# Fitting a nanobody to a Bacillus PqqD family protein

The target is a PqqD family protein from Bacillus, and the sequence shown may be just one domain of it. Its binding site combines helices, where hydrophobic side chains lie among acidic ones, with strands that offer backbone hydrogen bonds. All structures and binding effects described here are predicted by computer, not measured in a laboratory.

Target sequence: MLRILLNKDLLVYEENNEMILINMVKNKFYALDYMGTVIWKEIVREKNVKKIIEYICNEFNAEYQEVEDDILNFIFELKKAGVIKIA

Starting nanobody: EVQLVESGGGLVQPGGSLRLSCAASGFFFGGSDMSWVRQAPGKGLEWVADIKSSDGKTYYVDSVKGRFTISRDNAKKSLYLQMNSLRAEDTAVYYCARNSPIFSVGEPSFHRGQGTLVTVSS

Predicted structure:
């Protein structure tokens, strides 16, 4: 089971169901579109990747394998951006 | 894996019309913002049109407004570009593109297909 740890030096700005994440230490800005914002909010609430995937599948009536691949890629990009760490 | 396959390109006279299609697979299409981009011979990539996943709102570069229409069918995992009143300057390879849900500001990231050639010539 992957364990997601949030960066404590992160600021979040949300408008019109989209977000900007700001890494205060690196002074870097990252934009999330609508779906990226939905996934981010679920990551903050739920640290279990499988449960995150199931939530998105149910909420958006989406195919499990496609959502799984998207979520894993999204998590990888968040890690690369320094927004989260994986333990 | 993300796959995008464009089709519908060809040779058309000025003033003519074409409808481009893009078949998508390997990602949650209904949750993805989608775009058409083009590359004219010897030029860089130019953004043409966007369609949002959240509300279906569409956006166009000024040079195609009123002539091109982007649309999507989430059930068929397909993206379309209806091109009317075509001009010689519309000659380009047209690419279907999926925007990344996260990117650094000023450095957009996207997947694109192999493209479909549109040639507008007399």
């Amino acid at each position: 089971m992957l364990r997601i740890l949030l960066n404590k030096d992160l600021l979040v700005y949300e408008e019109n169901n989209e977000m900007i994440l700001i890494n205060m230490v690196k002074n870097k800005f990252y934009a999330l579109d609508y779906m990226g914002t939905v996934i981010w909010k679920e990551i903050v609430r739920e640290k279990n990747v499988k449960k995150i995937i199931e939530y998105i599948c149910n909420e958006f009536n989406a195919e499990y394998q496609e959502v799984e691949d998207d979520i894993l890629n999204f998590i990888f990009e968040l890690k690369k951006a320094g927004v989260i760490k994986i333990a | 894996e993300v796959q995008l396959v464009e089709s519908g390109g060809g040779l058309v006279q000025p003033g003519g019309s074409l409808r481009l299609s893009c078949a998508a697979s390997g990602f949650f299409f209904g949750g993805s913002d989608m775009s058409w981009v083009r590359q004219a011979p010897g030029k860089g990539l130019e953004w043409v049109a966007d369609i949002k996943s959240s509300d279906g709102k569409t956006y166009y570069v000024d040079s195609v407004k009123g002539r091109f229409t982007i649309s999507r069918d989430n059930a068929k995992k397909s993206l379309y570009l209806q091109m009317n009143s075509l001009r010689a300057e519309d000659t380009a390879v047209y690419y279907c593109a999926r925007n990344s849900p996260i990117f650094s500001v000023g450095e957009p990231s996207f997947h694109r297909g192999q493209g479909t050639l549109v040639t507008v010539s007399s």

Numbering is sequential along each chain and follows no antibody scheme. Each mutant is built from, and compared with, the working design, meaning the best one so far.

## CDR2 beside the target's Tyr34

What happens with p.Ser53Asn, at a serine in the nanobody's CDR2 loop that only grazes the target's Tyr34?

Computed binding goes down, and the serine stays. The mutant cannot be placed reliably on the target, so its contacts offer no explanation. The loop may prefer a small side chain here.

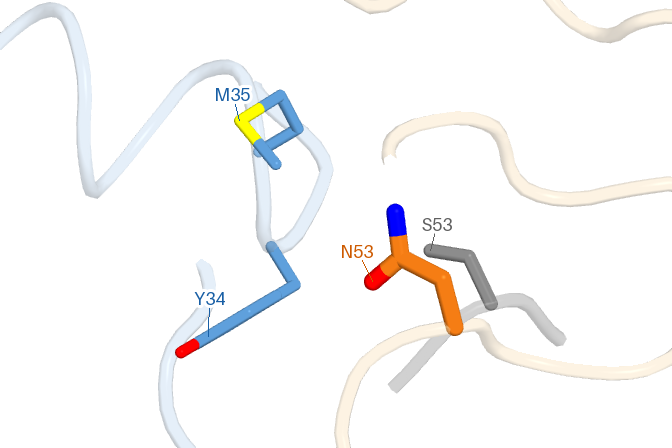
The substitution p.Ser53Asn is shown with the old side chain in gray, the new one in orange, and the target's Tyr34 and Met35 in blue. Each close-up shows one of several predicted models, with close polar atoms joined by dashes; the text counts only contacts that most of the models share.

## CDR3 across the helices and strands

The nanobody's Arg98, at the base of CDR3, forms a salt bridge with the target's Asp70. How does p.Arg98Thr fare?

It is predicted to diminish binding and is set aside. No dependable model of the complex emerges, but threonine is short and neutral, so losing the salt bridge is a likely cause.

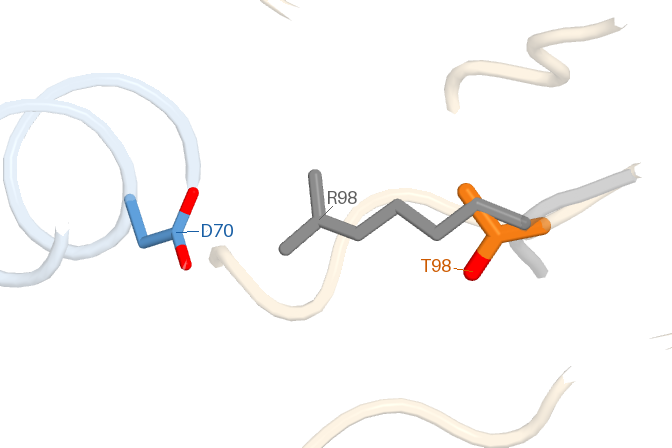
The p.Arg98Thr mutant is laid onto the earlier design's pose, beside the target's Asp70.

Further along CDR3, Pro101 rests against the target's Phe74 and shares a backbone hydrogen bond with the target's Asp33. What does p.Pro101His do?

Computed binding goes up sharply, and this mutant becomes the working design. Histidine keeps the backbone bond, adds a hydrogen bond to the same aspartate, and nestles against the target's Asp33, Met35, Gly36 and Phe74. It probably fills space that proline leaves empty, outweighing a lost contact between the nanobody's Ile102 and the target's Leu78.

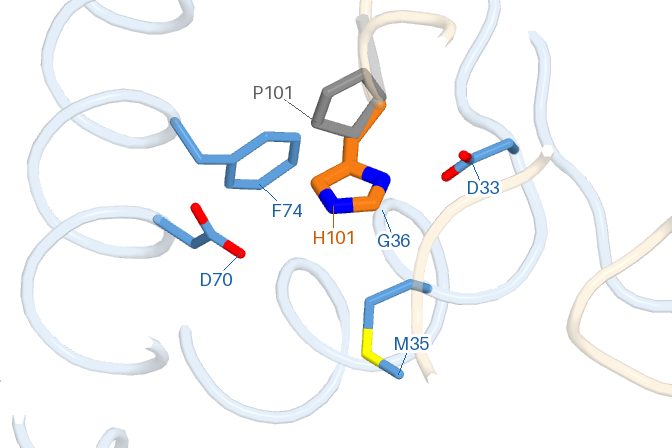
The target's Asp33, Met35, Gly36, Asp70 and Phe74 are drawn around p.Pro101His.

In the same loop, Ser104 lies against the target's Tyr30, on a strand. What follows from p.Ser104Leu?

The substitution is predicted to boost binding and joins His101 in the working design. Leucine still meets Tyr30 and also reaches the target's Lys28. An aromatic ring and the hydrocarbon stem of a lysine both make good neighbors for a nonpolar side chain, which plausibly explains the gain.

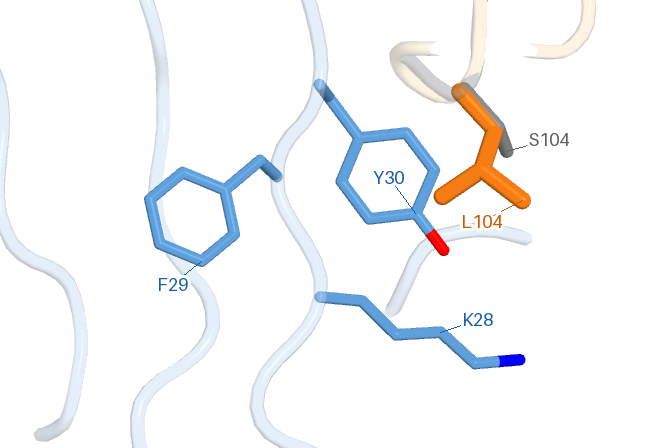
Here p.Ser104Leu appears with the target's Lys28, Phe29 and Tyr30.

## CDR2 and CDR1 at the rim

The nanobody's Ser54 leans on the target's Tyr34. Does the extra methyl group of p.Ser54Thr matter?

It does: computed binding goes down, so serine is retained. Threonine still touches Tyr34, but elsewhere a salt bridge disappears between Lys77, in the nanobody's framework, and the target's Glu63. Branching next to the backbone may nudge the loop and shift how the nanobody sits.

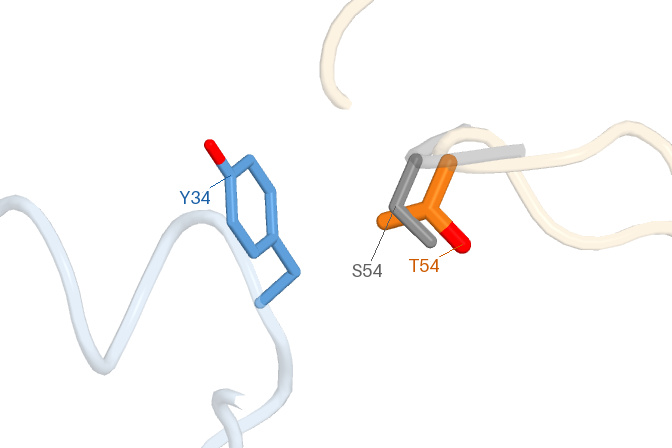
This view shows p.Ser54Thr beside the target's Tyr34.

Gly26 in CDR1 makes only glancing contact with the target's Glu66 and Asp70. What comes of p.Gly26Phe?

Predicted binding is about the same, and the working design keeps glycine. Phenylalanine merely brushes the target's Glu66 and Asp69, an acidic stretch that seems to offer the ring nowhere to bury itself.

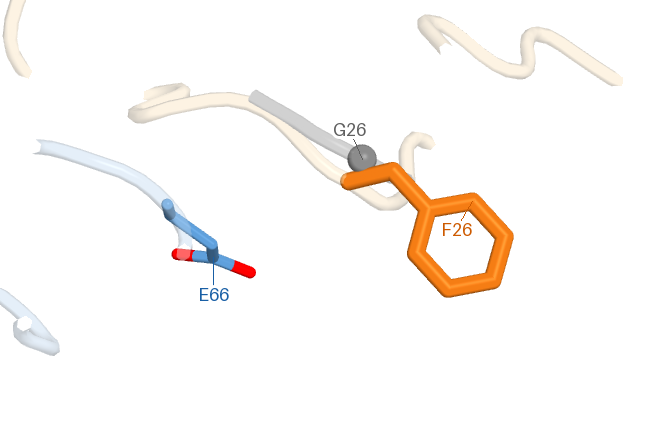
The target's Glu66 is shown with p.Gly26Phe.

## CDR3 near the target's Phe74 and Ala31

The nanobody's His101 hydrogen-bonds to the target's Asp33 and fits against that residue, Met35, Gly36 and Phe74. How does p.His101Met compare?

Computed binding hardly moves, so the working design is unchanged. Methionine gives up histidine's extra hydrogen bond but preserves the backbone bond and the packing, and it extends to the target's Ile39 and Asp70. Broader contact appears to compensate for the lost polar interaction.

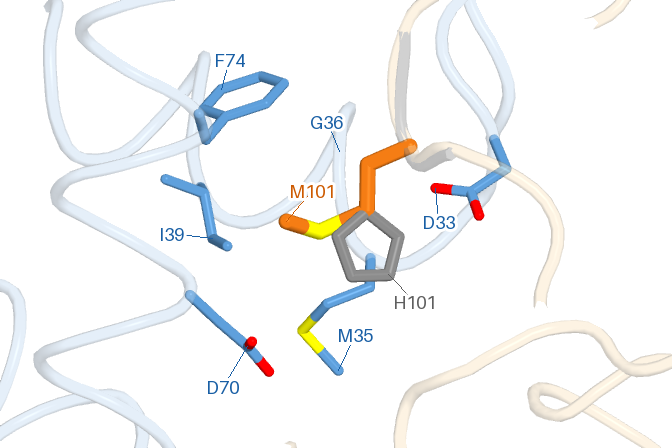
The substitution p.His101Met is drawn among the target's Asp33, Met35, Gly36, Ile39, Asp70 and Phe74.

What about p.His101Ile, replacing the same histidine between the target's Asp33 and Phe74?

This is predicted to diminish binding greatly and is dropped. Isoleucine retains the backbone bond and touches Asp33 and Phe74, but it loses the extra hydrogen bond and the contacts with the target's Met35 and Gly36. Its footprint resembles proline's, suggesting that reach and shape matter more here than hydrophobicity alone.

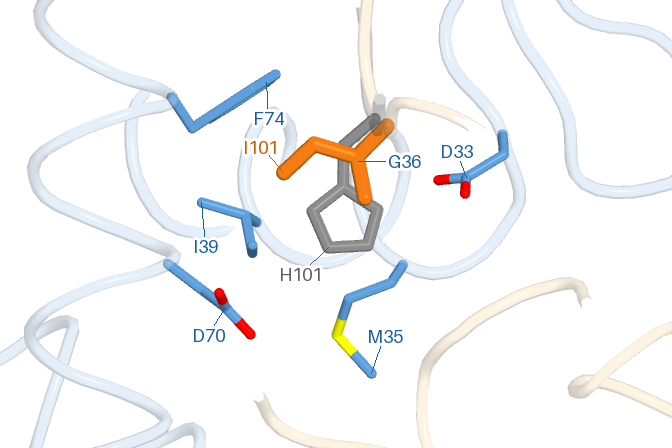
The target's Asp33, Met35, Gly36, Ile39, Asp70 and Phe74 frame p.His101Ile.

Near His101 and its contacts around the target's Asp33, the nanobody's Phe103 touches the target's Ala31 and pairs with its backbone. What is the effect of p.His101Met + p.Phe103Arg?

Computed binding goes up, and both substitutions enter the working design. Met101 again trades the extra hydrogen bond for contact with the target's Ile39 and Asp70, while Arg103 meets Ala31 just as phenylalanine does. Since methionine alone makes little difference, the gain points to arginine, at least in methionine's company. The direct contacts do not explain it, although a positive charge may suit a site with so many acidic residues.

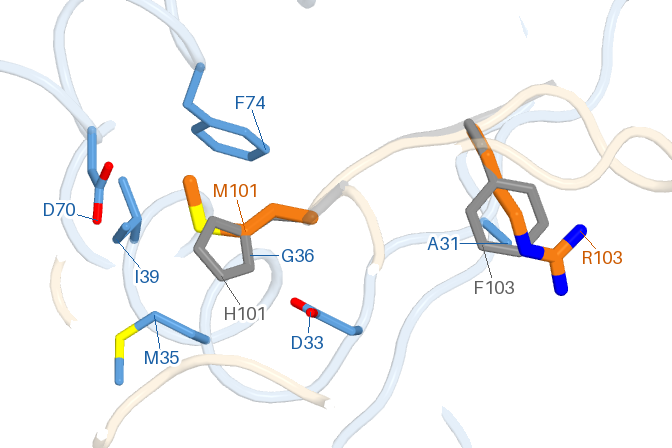
The pair p.His101Met + p.Phe103Arg is shown with target residues including Ala31, Asp33, Ile39, Asp70 and Phe74.

## Around the target's Tyr34 and Tyr30

In CDR2, Ser54 still rests on the target's Tyr34. What does p.Ser54Phe bring?

There is little change in predicted binding, and serine remains. The ring touches both Tyr34 and the target's Asn17, so added contact need not bring a benefit. Because this large side chain is tolerated, threonine's earlier setback more likely reflects its branching than its size.

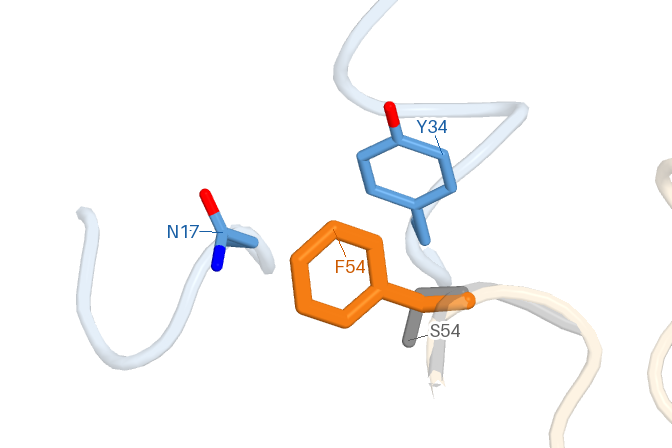
The target's Asn17 and Tyr34 accompany p.Ser54Phe.

Leu104 in CDR3 sits against the target's Lys28 and Tyr30. How does the interface respond to p.Leu104Tyr?

Computed binding goes down steeply, so leucine is kept. Tyrosine touches the same target residues, leaving the loss unexplained by contacts alone. A rigid, flat ring may fit poorly where the more compact leucine settles in.

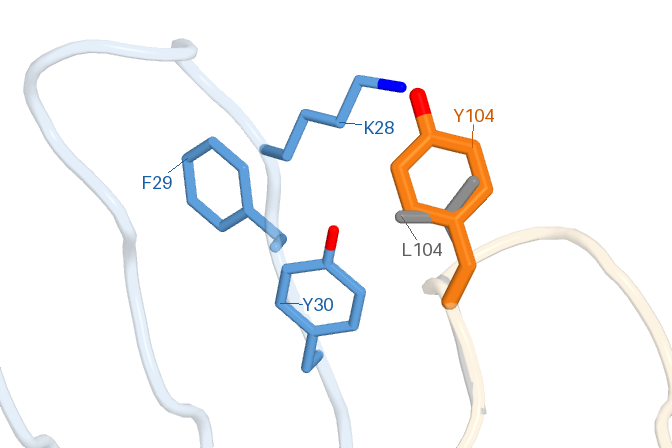
This close-up shows p.Leu104Tyr with the target's Lys28, Phe29 and Tyr30.

The nanobody's Ser53 has only faint contact with the target's Tyr34. What if p.Ser53Asp puts a charge there?

The mutant is predicted to diminish binding and is not carried forward. Aspartate just skims the target's Tyr34 and Met35. Negative charge may be unwelcome near an acidic site, but neutral asparagine also fares poorly, so a preference for serine's small size fits both results better.

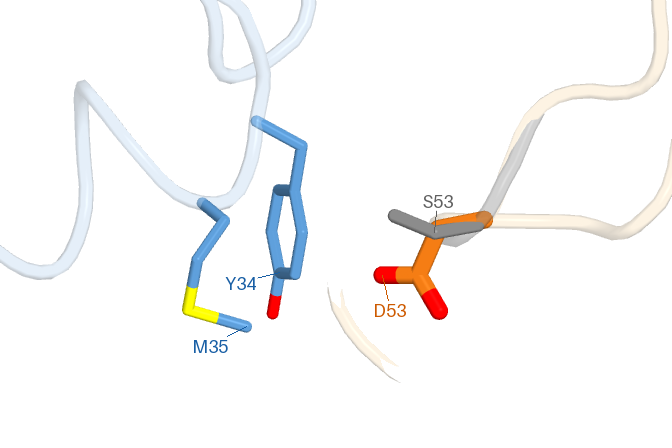
The substitution p.Ser53Asp appears beside the target's Tyr34 and Met35.

## The CDR1 patch and the neighboring loops

Gly31 in CDR1 lies just within reach of the target's Met35. What results from p.Gly31Ile?

Computed binding goes down a long way, and glycine stays. Isoleucine presses against the target's Met35 and Phe60, but the nanobody's Phe28 loses its own contact with Met35, and the bridge from framework Lys77 to the target's Glu63 breaks. The new side chain probably crowds a patch that is already occupied.

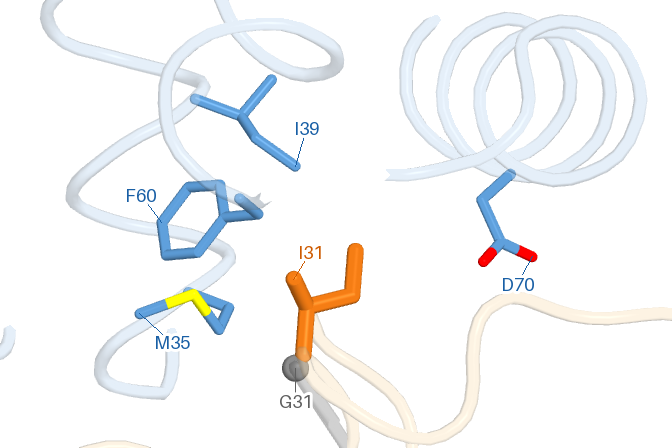
The target's Met35, Ile39, Phe60 and Asp70 are drawn with p.Gly31Ile.

With the nanobody's Ser53 grazing the target's Tyr34, and its Leu104 lying against the target's Lys28 and Tyr30, how does p.Ser53Arg + p.Leu104Thr turn out?

Together they are predicted to diminish binding, and neither is adopted. Arg53 makes fuller contact with Tyr34, while Thr104 keeps Tyr30 but no longer reaches Lys28. That lost reach is a plausible cause, since serine at 104 lacks it too. However, the other replacements of Ser53 are also unfavorable, so either substitution could be responsible.

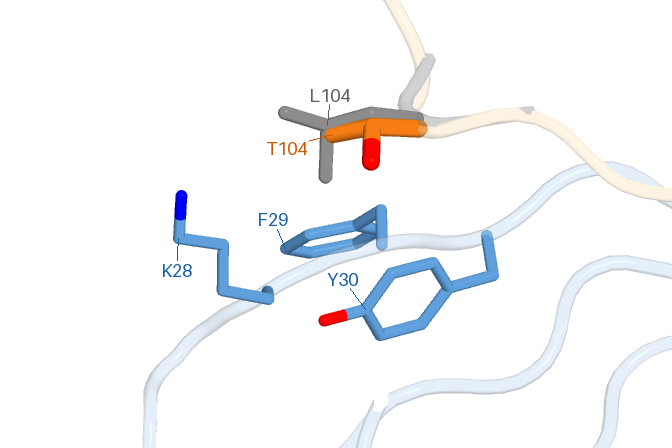
One substitution of the pair, p.Leu104Thr, is shown with the target's Lys28, Phe29 and Tyr30.

Phe28 in CDR1 lies among the target's Met35, Phe60, Ala62 and Val67, and its backbone hydrogen-bonds to the target's Asp70. What does p.Phe28Leu change?

It is predicted to diminish binding severely, so phenylalanine remains. Leucine holds on to Met35, Val67 and the hydrogen bond but loses Phe60 and Ala62, and the bridge from framework Lys77 to the target's Glu63 is lost again. The full ring seems necessary to span this hydrophobic patch.

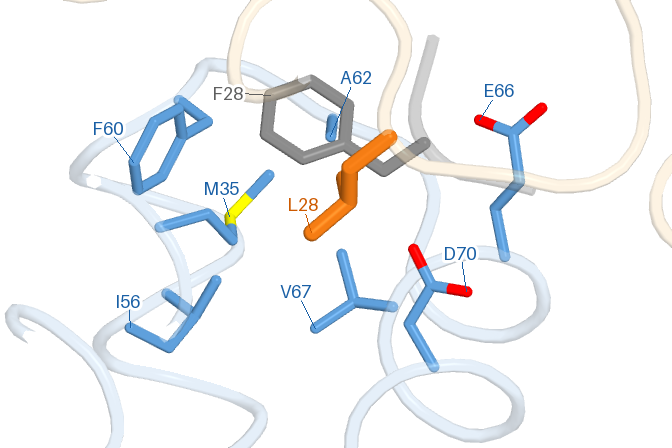
Here p.Phe28Leu is seen among target residues including Met35, Phe60, Ala62, Val67 and Asp70.

Where CDR3's Leu104 meets the target's Lys28 and Tyr30, what is the effect of p.Leu104Trp?

Computed binding goes down sharply, and leucine again stays. Tryptophan contacts both residues, but the nanobody's neighboring Val105 loses touch with the target's Ala31. Taken with the tyrosine result, this suggests that bulky rings sit awkwardly where CDR3 runs along the target's strand.

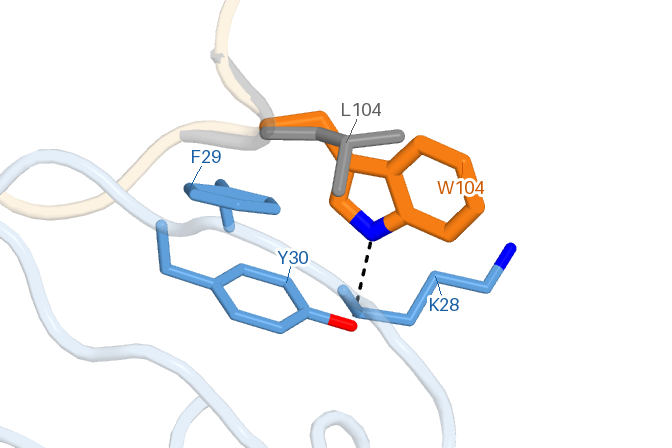
The target's Lys28, Phe29 and Tyr30 are shown around p.Leu104Trp.

Gly26 in CDR1 now lightly touches only the target's Glu66. How does p.Gly26Leu fare?

Predicted binding stays roughly level, and glycine is kept. Leucine makes the same marginal contact with Glu66. As with phenylalanine, the position seems too peripheral for a hydrophobic side chain to contribute.

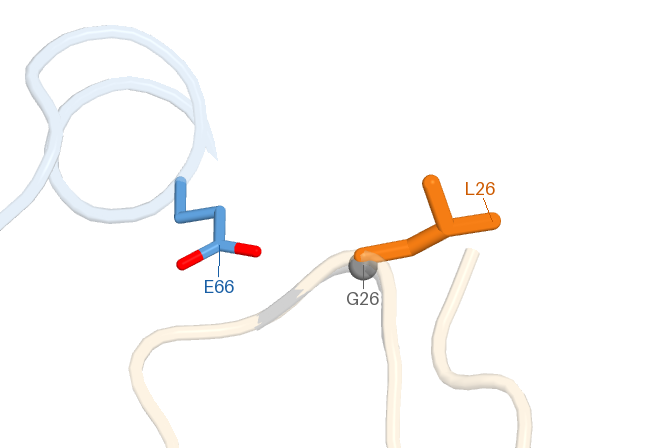
The substitution p.Gly26Leu is drawn next to the target's Glu66.

## The whole interface

The best design overall carries p.Pro101Met + p.Phe103Arg + p.Ser104Leu, which together are predicted to boost binding greatly over the start. Its interface is modelled with confidence.

Final nanobody: EVQLVESGGGLVQPGGSLRLSCAASGFFFGGSDMSWVRQAPGKGLEWVADIKSSDGKTYYVDSVKGRFTISRDNAKKSLYLQMNSLRAEDTAVYYCARNSMIRLVGEPSFHRGQGTLVTVSS

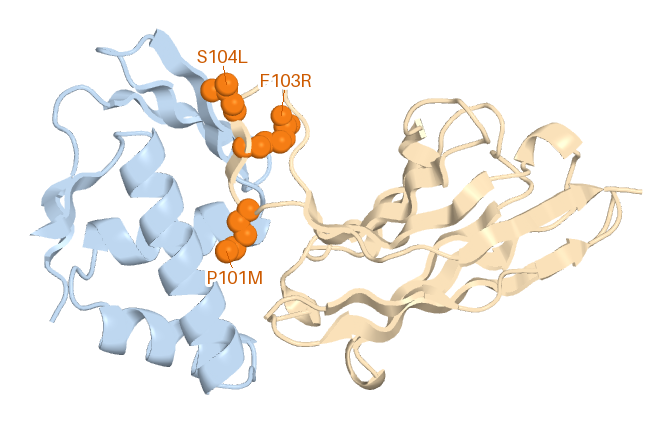
The final complex shows the target in pale blue and the nanobody in pale orange, with the side chains from p.Pro101Met + p.Phe103Arg + p.Ser104Leu as orange spheres.

The predictions favor a CDR3 whose backbone pairs with the target's, linking nanobody positions 101, 103 and 105 to the target's Asp33, Ala31 and Phe29. Position 101 does best with a side chain that reaches the target's Met35 and Gly36 as well as Phe74, as histidine and methionine both do. Arginine is preferred to phenylalanine at 103, at least alongside Met101, and a mid-sized aliphatic leucine at 104 spans the target's Lys28 and Tyr30. The nanobody's Ile102 and Val105 add hydrophobic contacts, though neither is varied here.

Elsewhere on the nanobody, the predictions favor aromatic Phe28 on the hydrophobic helical patch, glycine nearby at 31, and a small serine at 53. Positive side chains complement the target's acids: the nanobody's Arg98 pairs with Asp70, its Lys52 with Glu18, and its Lys77 with Glu63 and Glu66, although only Arg98 is probed directly.

The computed results argue against proline or isoleucine at nanobody position 101, large rings at 104, threonine at 54 or 98, added bulk at 31 or 53, and trading the ring at 28 for leucine. Hydrophobic additions at the rim, whether at 26 or as phenylalanine at 54, bring no clear predicted gain.